Reshaping a nanobody against ribosomal protein S6

The starting design is a 113-residue nanobody that lies across the beta sheet of its target, a fungal 30S ribosomal protein S6. No experiment backs the structures or binding outcomes here; all are computed predictions.

Target sequence: MPFYELVCISRARLSEPNLADLLRKTATQVMERGGVVRGFENMGEQALPYRMKRHQTYHSEGRYWLMHFDANPNTLTTMDAKLRVDPRVIRHTFIKLGSKLEDVVARPDKT

Starting design: DVQLQASGGGSVQAGGSLRLSCVASQNISRFNLMGWYRQVPGSQRERVALIGNDGTSYAGSVEGRFTISRDNAKNSIYLQMNNLKPEDSAVYYCRAGDDPNYWGQGTQVTVSS

The predicted pose of the binder on its target:
């Protein structure tokens, strides 16, 4: 099962519960299809490098966050479709970090 | 099409320092996120550090020892690596972009005790 990093930029100033809902729904899509969510990381709100138009609105800042997960490639298709239509999401990208289970089991270190 | 050139790797003793550089062939101000990843043979790539416009993210194993920085005027990002440990030995790759992703060729870091 391949290992991925999702990089996501959400609208700035989402309430804490609203951001948590987005993260939970994204994680649920992975787990419902037999994947494993390894974790999330919040990179905070940042100015965007250029103004972006998304869902009929221009954005100059956003909330950057990451999710690390293991999933079949077909799961990415579903995740991509959901993220594209979510009005809270400005941009998202999947990065493949590993292609096989041995890559995943080699990740954990002592301590 | 973007090309990334990573450099600055080498051999050092534990406790030493290195500074990695990644120079892009195009203006990096267009990228939302850039960063450094590392890989030992037979393992998955590991996120080391990411930088957006100004916000950063570090792997727990390197936090406090490594610093990522960005210089848009020089189309470069850097990784200052201090207090190096043998477990930091890997090929370090820089990455930029969000569709498509662009990867550098990597630079070897070897830390001996």
């Amino acid at each position: 099962m391949p290992f991925y990093e999702l990089v996501c930029i959400s609208r700035a100033r989402l309430s804490e519960p609203n951001l948590a809902d987005l993260l939970r729904k994204t994680a649920t899509q992975v787990m419902e299809r037999g994947g494993v969510v390894r974790g999330f990381e919040n990179m905070g709100e940042q100015a965007l490098p250029y103004r972006m138009k998304r869902h009929q609105t221009y954005h100059s800042e956003g909330r950057y966050w990451l999710m690390h997960f293991d999933a079949n490639p077909n799961t990415l298709t579903t995740m991509d479709a959901k993220l594209r239509v979510d009005p809270r999401v400005i941009r998202h990208t999947f990065i493949k970090l590993g292609s096989k289970l041995e890559d995943v089991v080699a990740r954990p270190d002592k301590t | 099409d973007v090309q990334l050139q990573a450099s600055g790797g080498g051999s050092v003793q534990a406790g030493g320092s290195l500074r990695l550089s990644c120079v892009a062939s195009q203006n990096i101000s267009r990228f939302n996120l850039m960063g450094w990843y590392r890989q030992v043979p037979g393992s998955q790539r590991e996120r080391v550090a990411l930088i957006g416009n100004d916000g950063t993210s570090y792997a727990g194993s390197v936090e406090g020892r490594f610093t990522i920085s960005r210089d848009n005027a020089k189309n470069s990002i850097y990784l200052q690596m201090n207090n190096l440990k043998p477990e930091d030995s890997a090929v370090y790759y820089c990455r930029a972009g969000d569709d498509p992703n662009y990867w550098g060729q990597g630079t070897q870091v070897t830390v001996s005790s």

Residues are numbered sequentially along each chain, without an antibody scheme. In the binder's CDR1 loop, Asn32 and Leu33 rest on a largely hydrophobic patch of target Val7, Ile9, Met43, Pro49 and Tyr64. CDR2 hydrogen-bonds to target Glu41, Gln46 and Ala47, and in CDR3, Asp98 forms a salt bridge with target Arg91. The framework joins in: Tyr37 bonds to target Glu5, Arg47 pairs with target Glu41, and Arg45 meets target Leu97 backbone to backbone. Each mutant is compared with its parent, the best design so far.

Does a mutant with glycine in place of Asp99 outperform the starting design? Prediction: no, it underperforms. Asp99 only grazes target Thr93, and the glycine backbone bonds to it. However, neighboring Asp98 loses its links to target Arg91 and Thr93, perhaps because flexible glycine lets the loop shift.

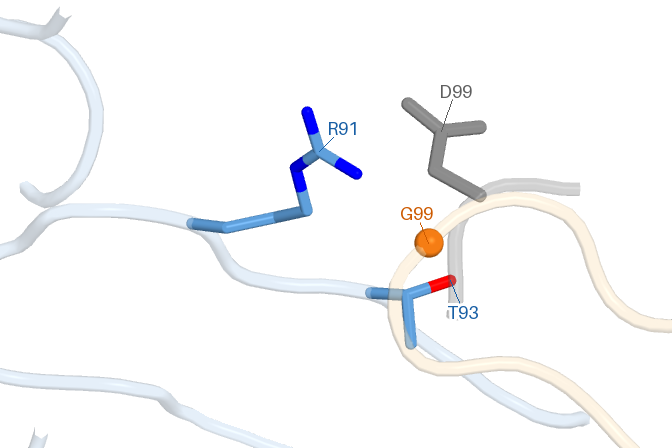
Glycine (orange) in place of Asp99 (gray) near target Arg91 and Thr93 (blue), with the old binder laid onto the new pose. Here and below, any dashes link polar atoms that lie close in one sampled model; the discussion ignores those that don't recur across predictions.

Suppose we put glutamine in place of Asp98. Is that an upgrade? Prediction: yes, an upgrade. The salt bridge goes, but glutamine lies against target Val7, Arg91 and Thr93, adding hydrogen bonds to Thr93 and the Val7 backbone. A longer, neutral side chain seems to suit this partly hydrophobic spot. This mutant becomes the parent.

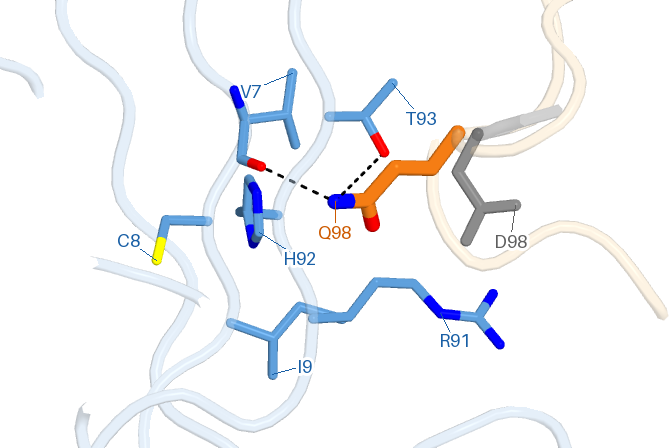
Glutamine in place of Asp98, with target Val7, Ile9, Arg91 and Thr93.

We need a binder at least as good as the parent. Do leucine in place of Asn32, arginine in place of both Asp54 and Gly55, and proline in place of Asn101 clear that bar? Prediction: no, they fall far short. Leucine and proline keep their predecessors' partners, and the arginines reach target Met43 through Glu45. Meanwhile Leu33 leaves target Val7, and Gln98 leaves target Arg91. Those losses may matter, but no single change can be blamed.

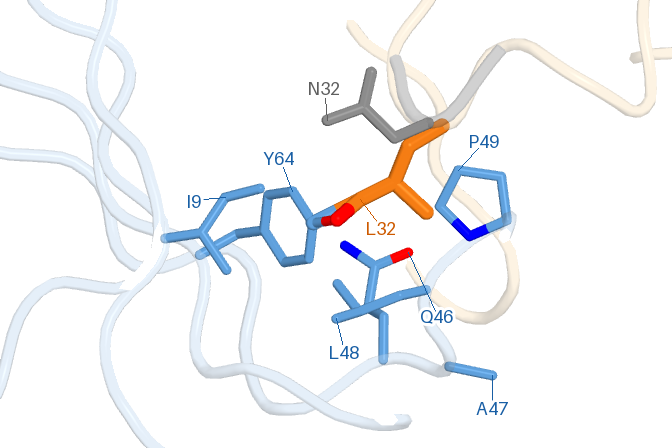
Leucine in place of Asn32, with target Ile9, Pro49 and Tyr64.

Are threonine in place of Phe31 and leucine in place of Asn101 likely to hurt the interaction? Prediction: yes, they likely hurt it. Position 31 still skims target Pro49, and position 101 still rests on target Ile95. The contacts do not explain the decline.

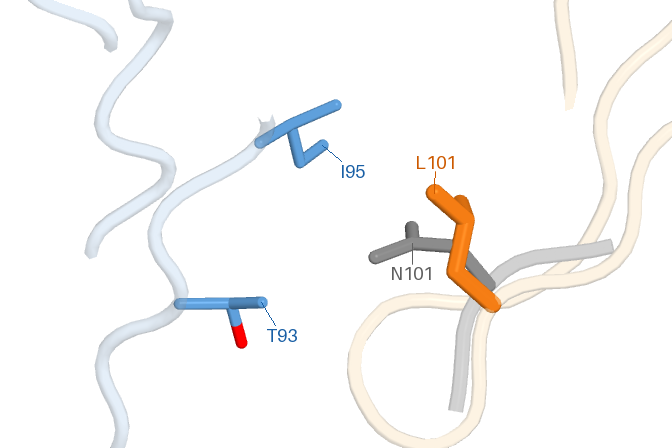
Leucine in place of Asn101, with target Thr93 and Ile95.

Do glutamate in place of Ser29, serine in place of Phe31, methionine in place of Ser57 and histidine in place of Gln98 make the binder stickier? Prediction: no, far less sticky. No reliable pose emerges. In the parent, positions 29 and 31 are peripheral, while Ser57 meets target Glu41 and Met43 and Gln98 bonds to the sheet, so the latter two are plausible suspects.

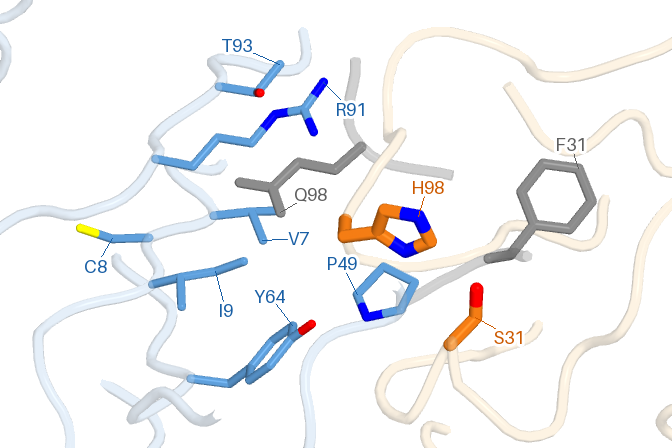
Histidine in place of Gln98 and serine in place of Phe31, with target Val7, Pro49, Arg91 and Thr93.

Does a mutant with asparagine in place of Gly52, valine in place of Ser57, phenylalanine in place of Asp99 and aspartate in place of Asn101 outperform the parent? Prediction: no, it underperforms badly. Its placement is uncertain, so new contacts cannot be read. Gly52 and Ser57 both lie by target Met43, and enlarging them together may crowd it.

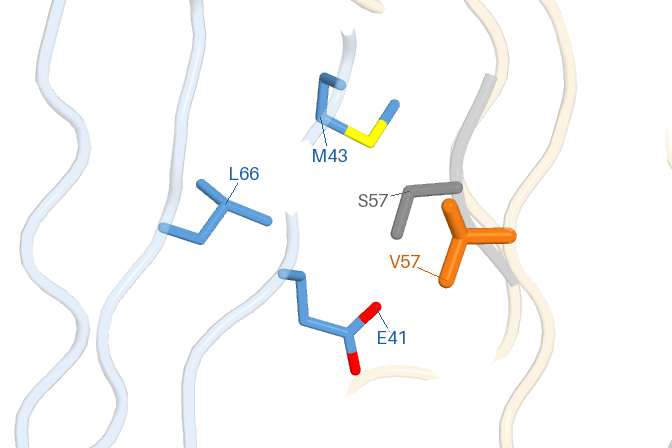
Valine in place of Ser57, with target Glu41, Met43 and Leu66.

Suppose we put phenylalanine in place of Arg30, serine in place of Asp54, arginine in place of Gly55 and glutamate in place of Asp99. Is that an upgrade? Prediction: no, more of a wash, and the parent stays. All four original residues touch the target only lightly. Glu99 now bonds to target Thr93 and Arg55 to the backbone of target Asn42, but Arg55 also nears target Arg63, whose like charge may offset the gains.

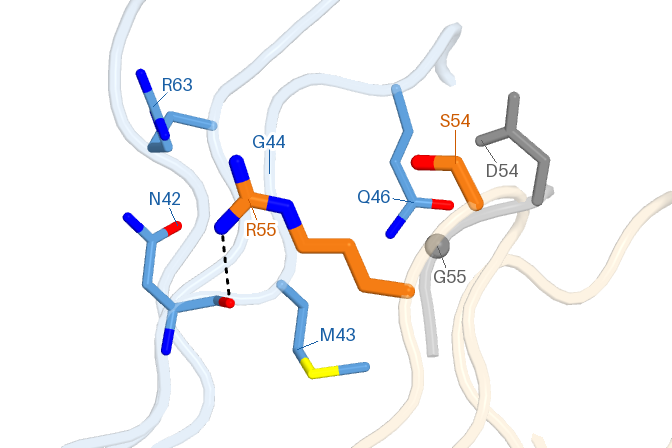
Arginine in place of Gly55 and serine in place of Asp54, with target Asn42, Met43, Gln46 and Arg63.

Does tryptophan in place of Leu33 give a binder at least as good as the parent? Prediction: no, it falls short. The ring keeps target Val7 but trades Met43 for Thr93 and Ile95. The parent's salt bridge from Arg95 to target Glu5 disappears, as does the bond from Gln98 to target Val7, suggesting that the bulk disturbs its neighbors.

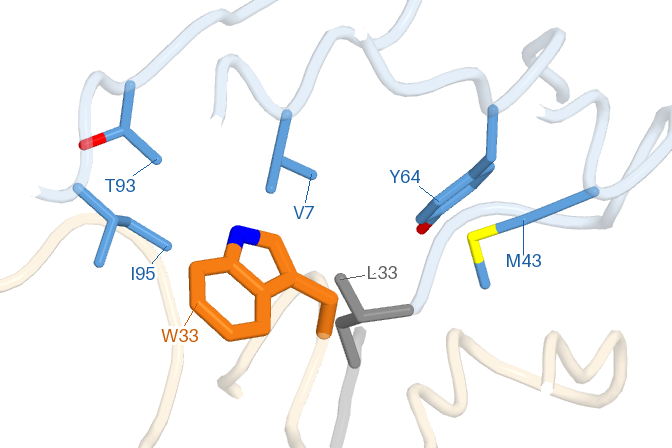
Tryptophan in place of Leu33, with target Val7, Met43, Thr93 and Ile95.

Are aspartate in place of Asn53 and arginine in place of Ser57 likely to hurt? Prediction: yes, severely. Position 53 keeps its backbone bond to target Gln46, while arginine leaves target Glu41 and bonds to the Asn42 backbone. Arg47 and Leo50 lose touch with target His68 and Leu66, so the long side chain may fit poorly despite the acidic residue nearby.

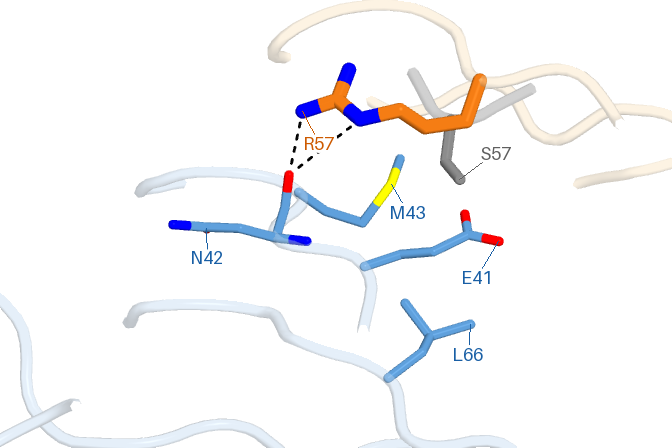
Arginine in place of Ser57, with target Glu41, Asn42, Met43 and Leu66.

Do phenylalanine in place of Leu33 and proline in place of Leu50 make the binder stickier? Prediction: no, much less sticky. Phenylalanine leaves target Met43 and spreads toward Arg91 and Thr93, where the binder's Gln98 loses hydrogen bonds. Proline gives up target Leu66 and may also distort its own strand.

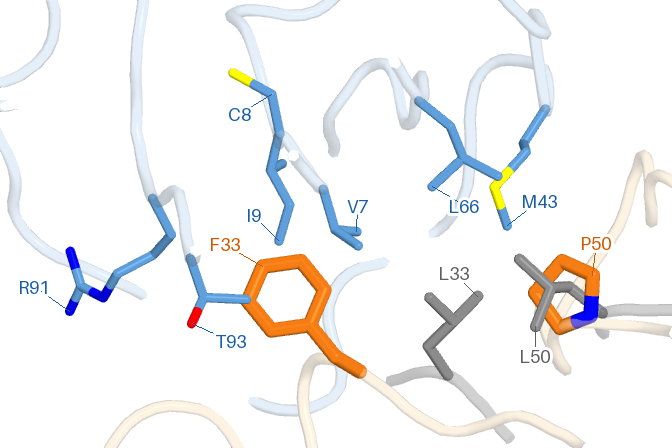
Phenylalanine in place of Leu33 and proline in place of Leu50, with target Val7, Met43, Leu66 and Thr93.

Does the mutant with serine in place of Gly52 outperform the parent? Prediction: no, they perform alike, and the parent is kept. Glycine hardly reaches target Met43, whereas serine nestles against it and bonds to its backbone. A new hydrogen bond can bring little, possibly because it only replaces one with water.

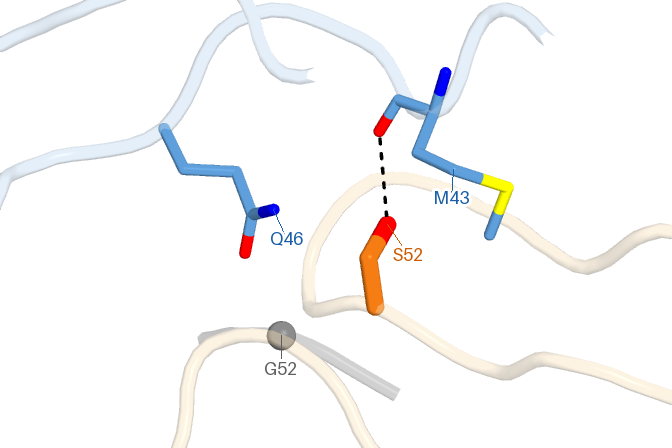
Serine in place of Gly52, with target Met43 and Gln46.

Suppose we put tyrosine in place of both Leu50 and Asn53, valine in place of Gly55 and asparagine in place of Thr56. Is that an upgrade? Prediction: no, a large downgrade. The tyrosines add contacts with target Glu5 and Pro49, valine meets target Gln46, and Asn56 has no steady partner. Yet Leu33, Tyr37 and Arg47 lose their packing against target Val7, Glu5 and His68, respectively. The new bulk seems to compete with established contacts.

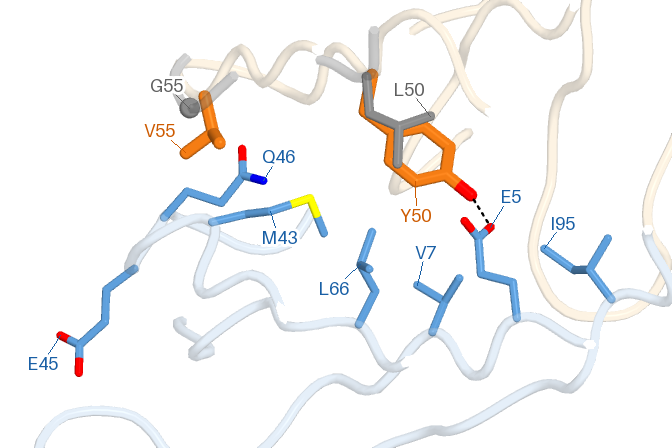
Tyrosine in place of Leu50 and valine in place of Gly55, with target Glu5, Met43, Gln46 and Leu66.

With alanine in place of Gly52 and aspartate in place of Arg95, does the binder at least match the parent? Prediction: no, it falls far short. There is no trustworthy pose. The parent's Arg95 pairs with target Glu5 and leans on target Ile95, and aspartate would set acid against acid. Since position 52 tolerates serine, charge reversal is the likelier cause.

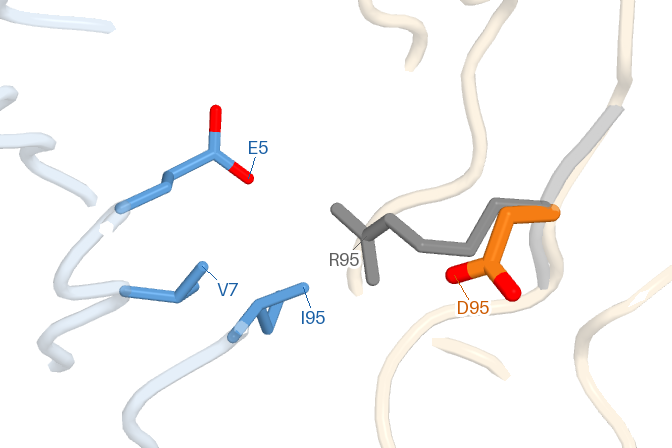
Aspartate in place of Arg95, laid onto the parent's pose, with target Glu5, Val7 and Ile95.

Are tyrosine in place of Arg30, phenylalanine in place of Leu33, glutamate in place of Asn53 and histidine in place of Asp99 likely to hurt? Prediction: yes, greatly. This mutant cannot be placed with confidence. An aromatic ring again replaces the leucine lying on target Val7 and Met43, though the other changes could share the blame.

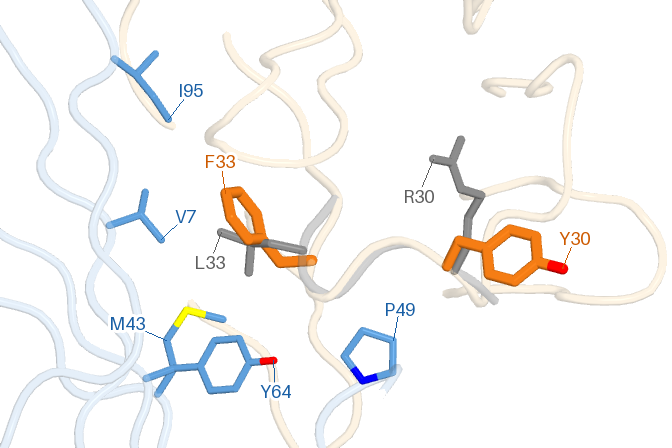
Tyrosine in place of Arg30 and phenylalanine in place of Leu33, laid onto the parent's pose, with target Val7, Met43, Pro49 and Tyr64.

Do threonine in place of Ser29, valine in place of Leu33, glutamine in place of Leu50 and arginine in place of Gly55 make the binder stickier? Prediction: no, less sticky. Threonine stays peripheral, valine trades target Met43 for Tyr64, and arginine engages target Gln46. Gln50 bonds to target Glu5 while Arg95 loses its salt bridge there, which may be a poor exchange.

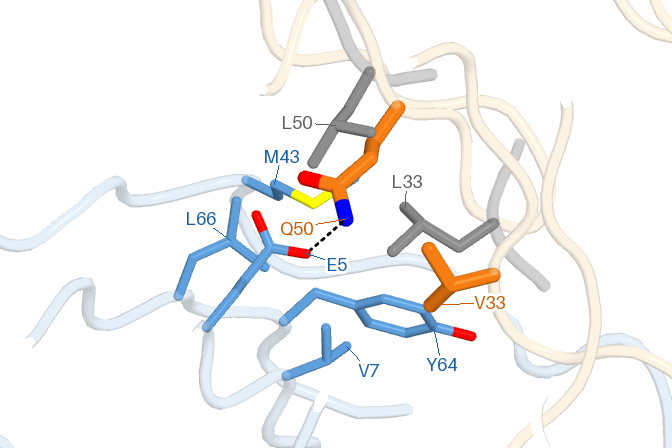
Glutamine in place of Leu50 and valine in place of Leu33, with target Glu5, Val7, Met43 and Tyr64.

Does a mutant with methionine in place of Asn53 and leucine in place of Gln98 outperform the parent? Prediction: yes, it outperforms. Methionine keeps the backbone bond to target Gln46 and adds packing against Ala47 and Pro49. Leucine sheds glutamine's hydrogen bonds but keeps target Val7, Arg91 and Thr93 and reaches Ile9. Covering more nonpolar surface probably helps, though neither change is tested alone. This mutant becomes the parent.

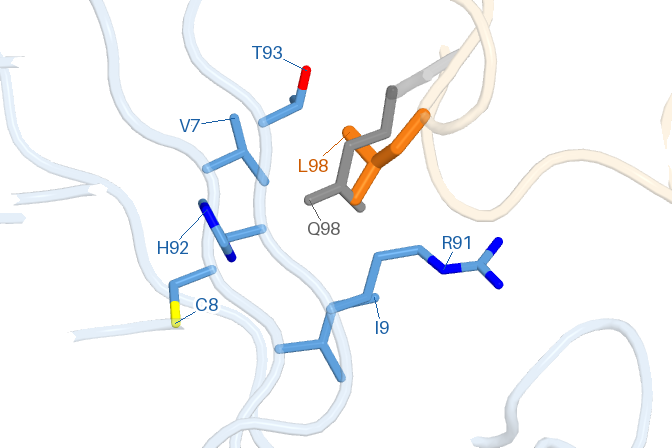
Leucine in place of Gln98, with target Val7, Ile9, Arg91 and Thr93.

Suppose we put methionine in place of Phe31, leucine in place of Asn32, asparagine in place of Met53 and valine in place of Asn101. Is that an upgrade? Prediction: yes, an upgrade, and the new parent. Leu32 keeps target Ile9 and Pro49, adds Met52, and bonds to Tyr64 through its own backbone. The restored Asn53 trades packing for a bond to the backbone of target Ala47. Val101 stays on target Ile95 without asparagine's bond to Thr93, and Met31 remains peripheral. Leu32 may contribute by extending the hydrophobic cover, but it also appears in a much poorer mutant, so context seems to matter.

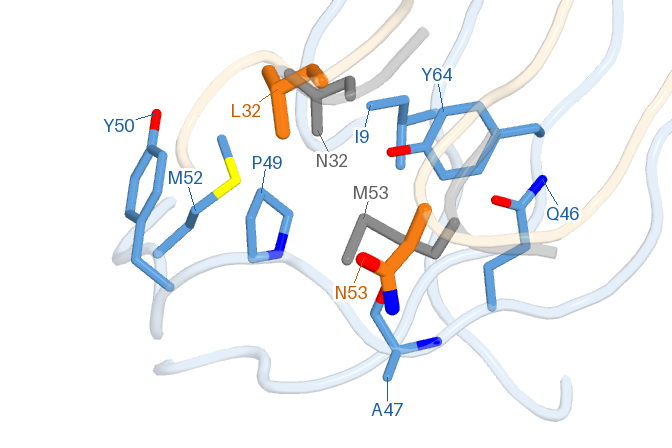
Leucine in place of Asn32 and asparagine in place of Met53, with target Ile9, Ala47, Pro49, Met52 and Tyr64.

Do glycine in place of Leu33 and asparagine in place of Asp54 clear the bar set by this parent? Prediction: no, they fall short. Position 54 keeps its backbone bond to target Gln46, but glycine abandons target Val7, Met43 and Tyr64, and the binder's Arg95 loses its salt bridge. The missing leucine is the likelier cause.

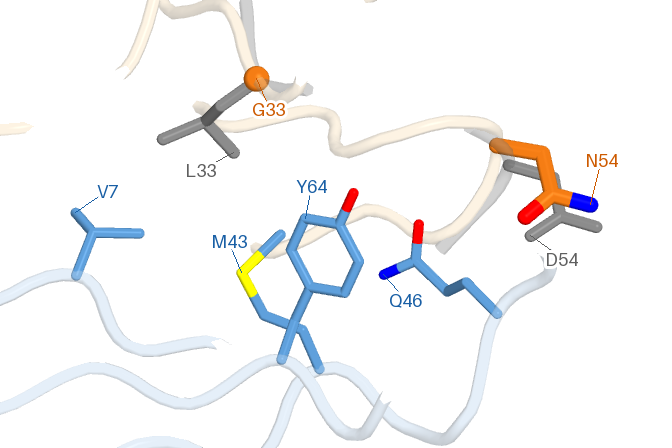
Glycine in place of Leu33 and asparagine in place of Asp54, with target Val7, Met43, Gln46 and Tyr64.

The best design overall carries methionine in place of Phe31, leucine in place of both Asn32 and Asp98, and valine in place of Asn101. It is predicted to bind far better than the start, with a confidently modelled interface.

Final design: DVQLQASGGGSVQAGGSLRLSCVASQNISRMLLMGWYRQVPGSQRERVALIGNDGTSYAGSVEGRFTISRDNAKNSIYLQMNNLKPEDSAVYYCRAGLDPVYWGQGTQVTVSS

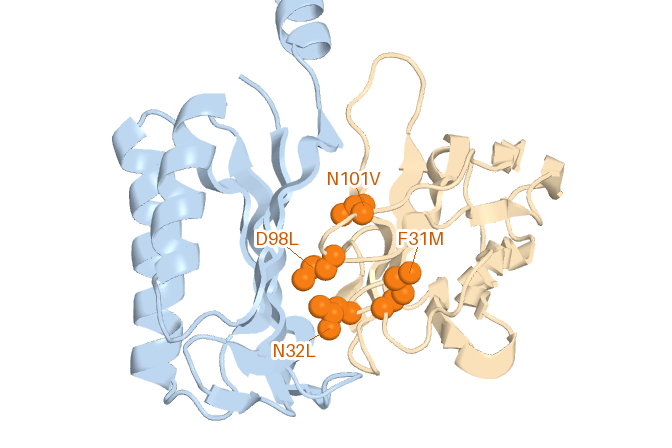
The final complex, with the target pale blue, the binder pale orange and side chains that differ from the start as orange spheres.

The predictions favor medium-sized, uncharged side chains over the target's Val7, Ile9 and Met43. At binder position 98, glutamine beats aspartate on its own, and leucine belongs to a further gain. Position 33 appears to want leucine, since every mutant with something larger or smaller there fares worse. Leu32 and Val101 suit the final combination, without individual proof.

Around this center, the predictions favor keeping the binder's Arg95 opposite target Glu5, leucine at 50, a small serine at 57, and the CDR2 backbone bonds to target Gln46. Framework residues Tyr37, Arg45 and Arg47 hold their main contacts in both the starting and final designs, though no mutant changes them. The things to avoid appear to be aromatic bulk at 33, negative charge at 95, glycine at 99, and new contacts that come at the cost of central ones.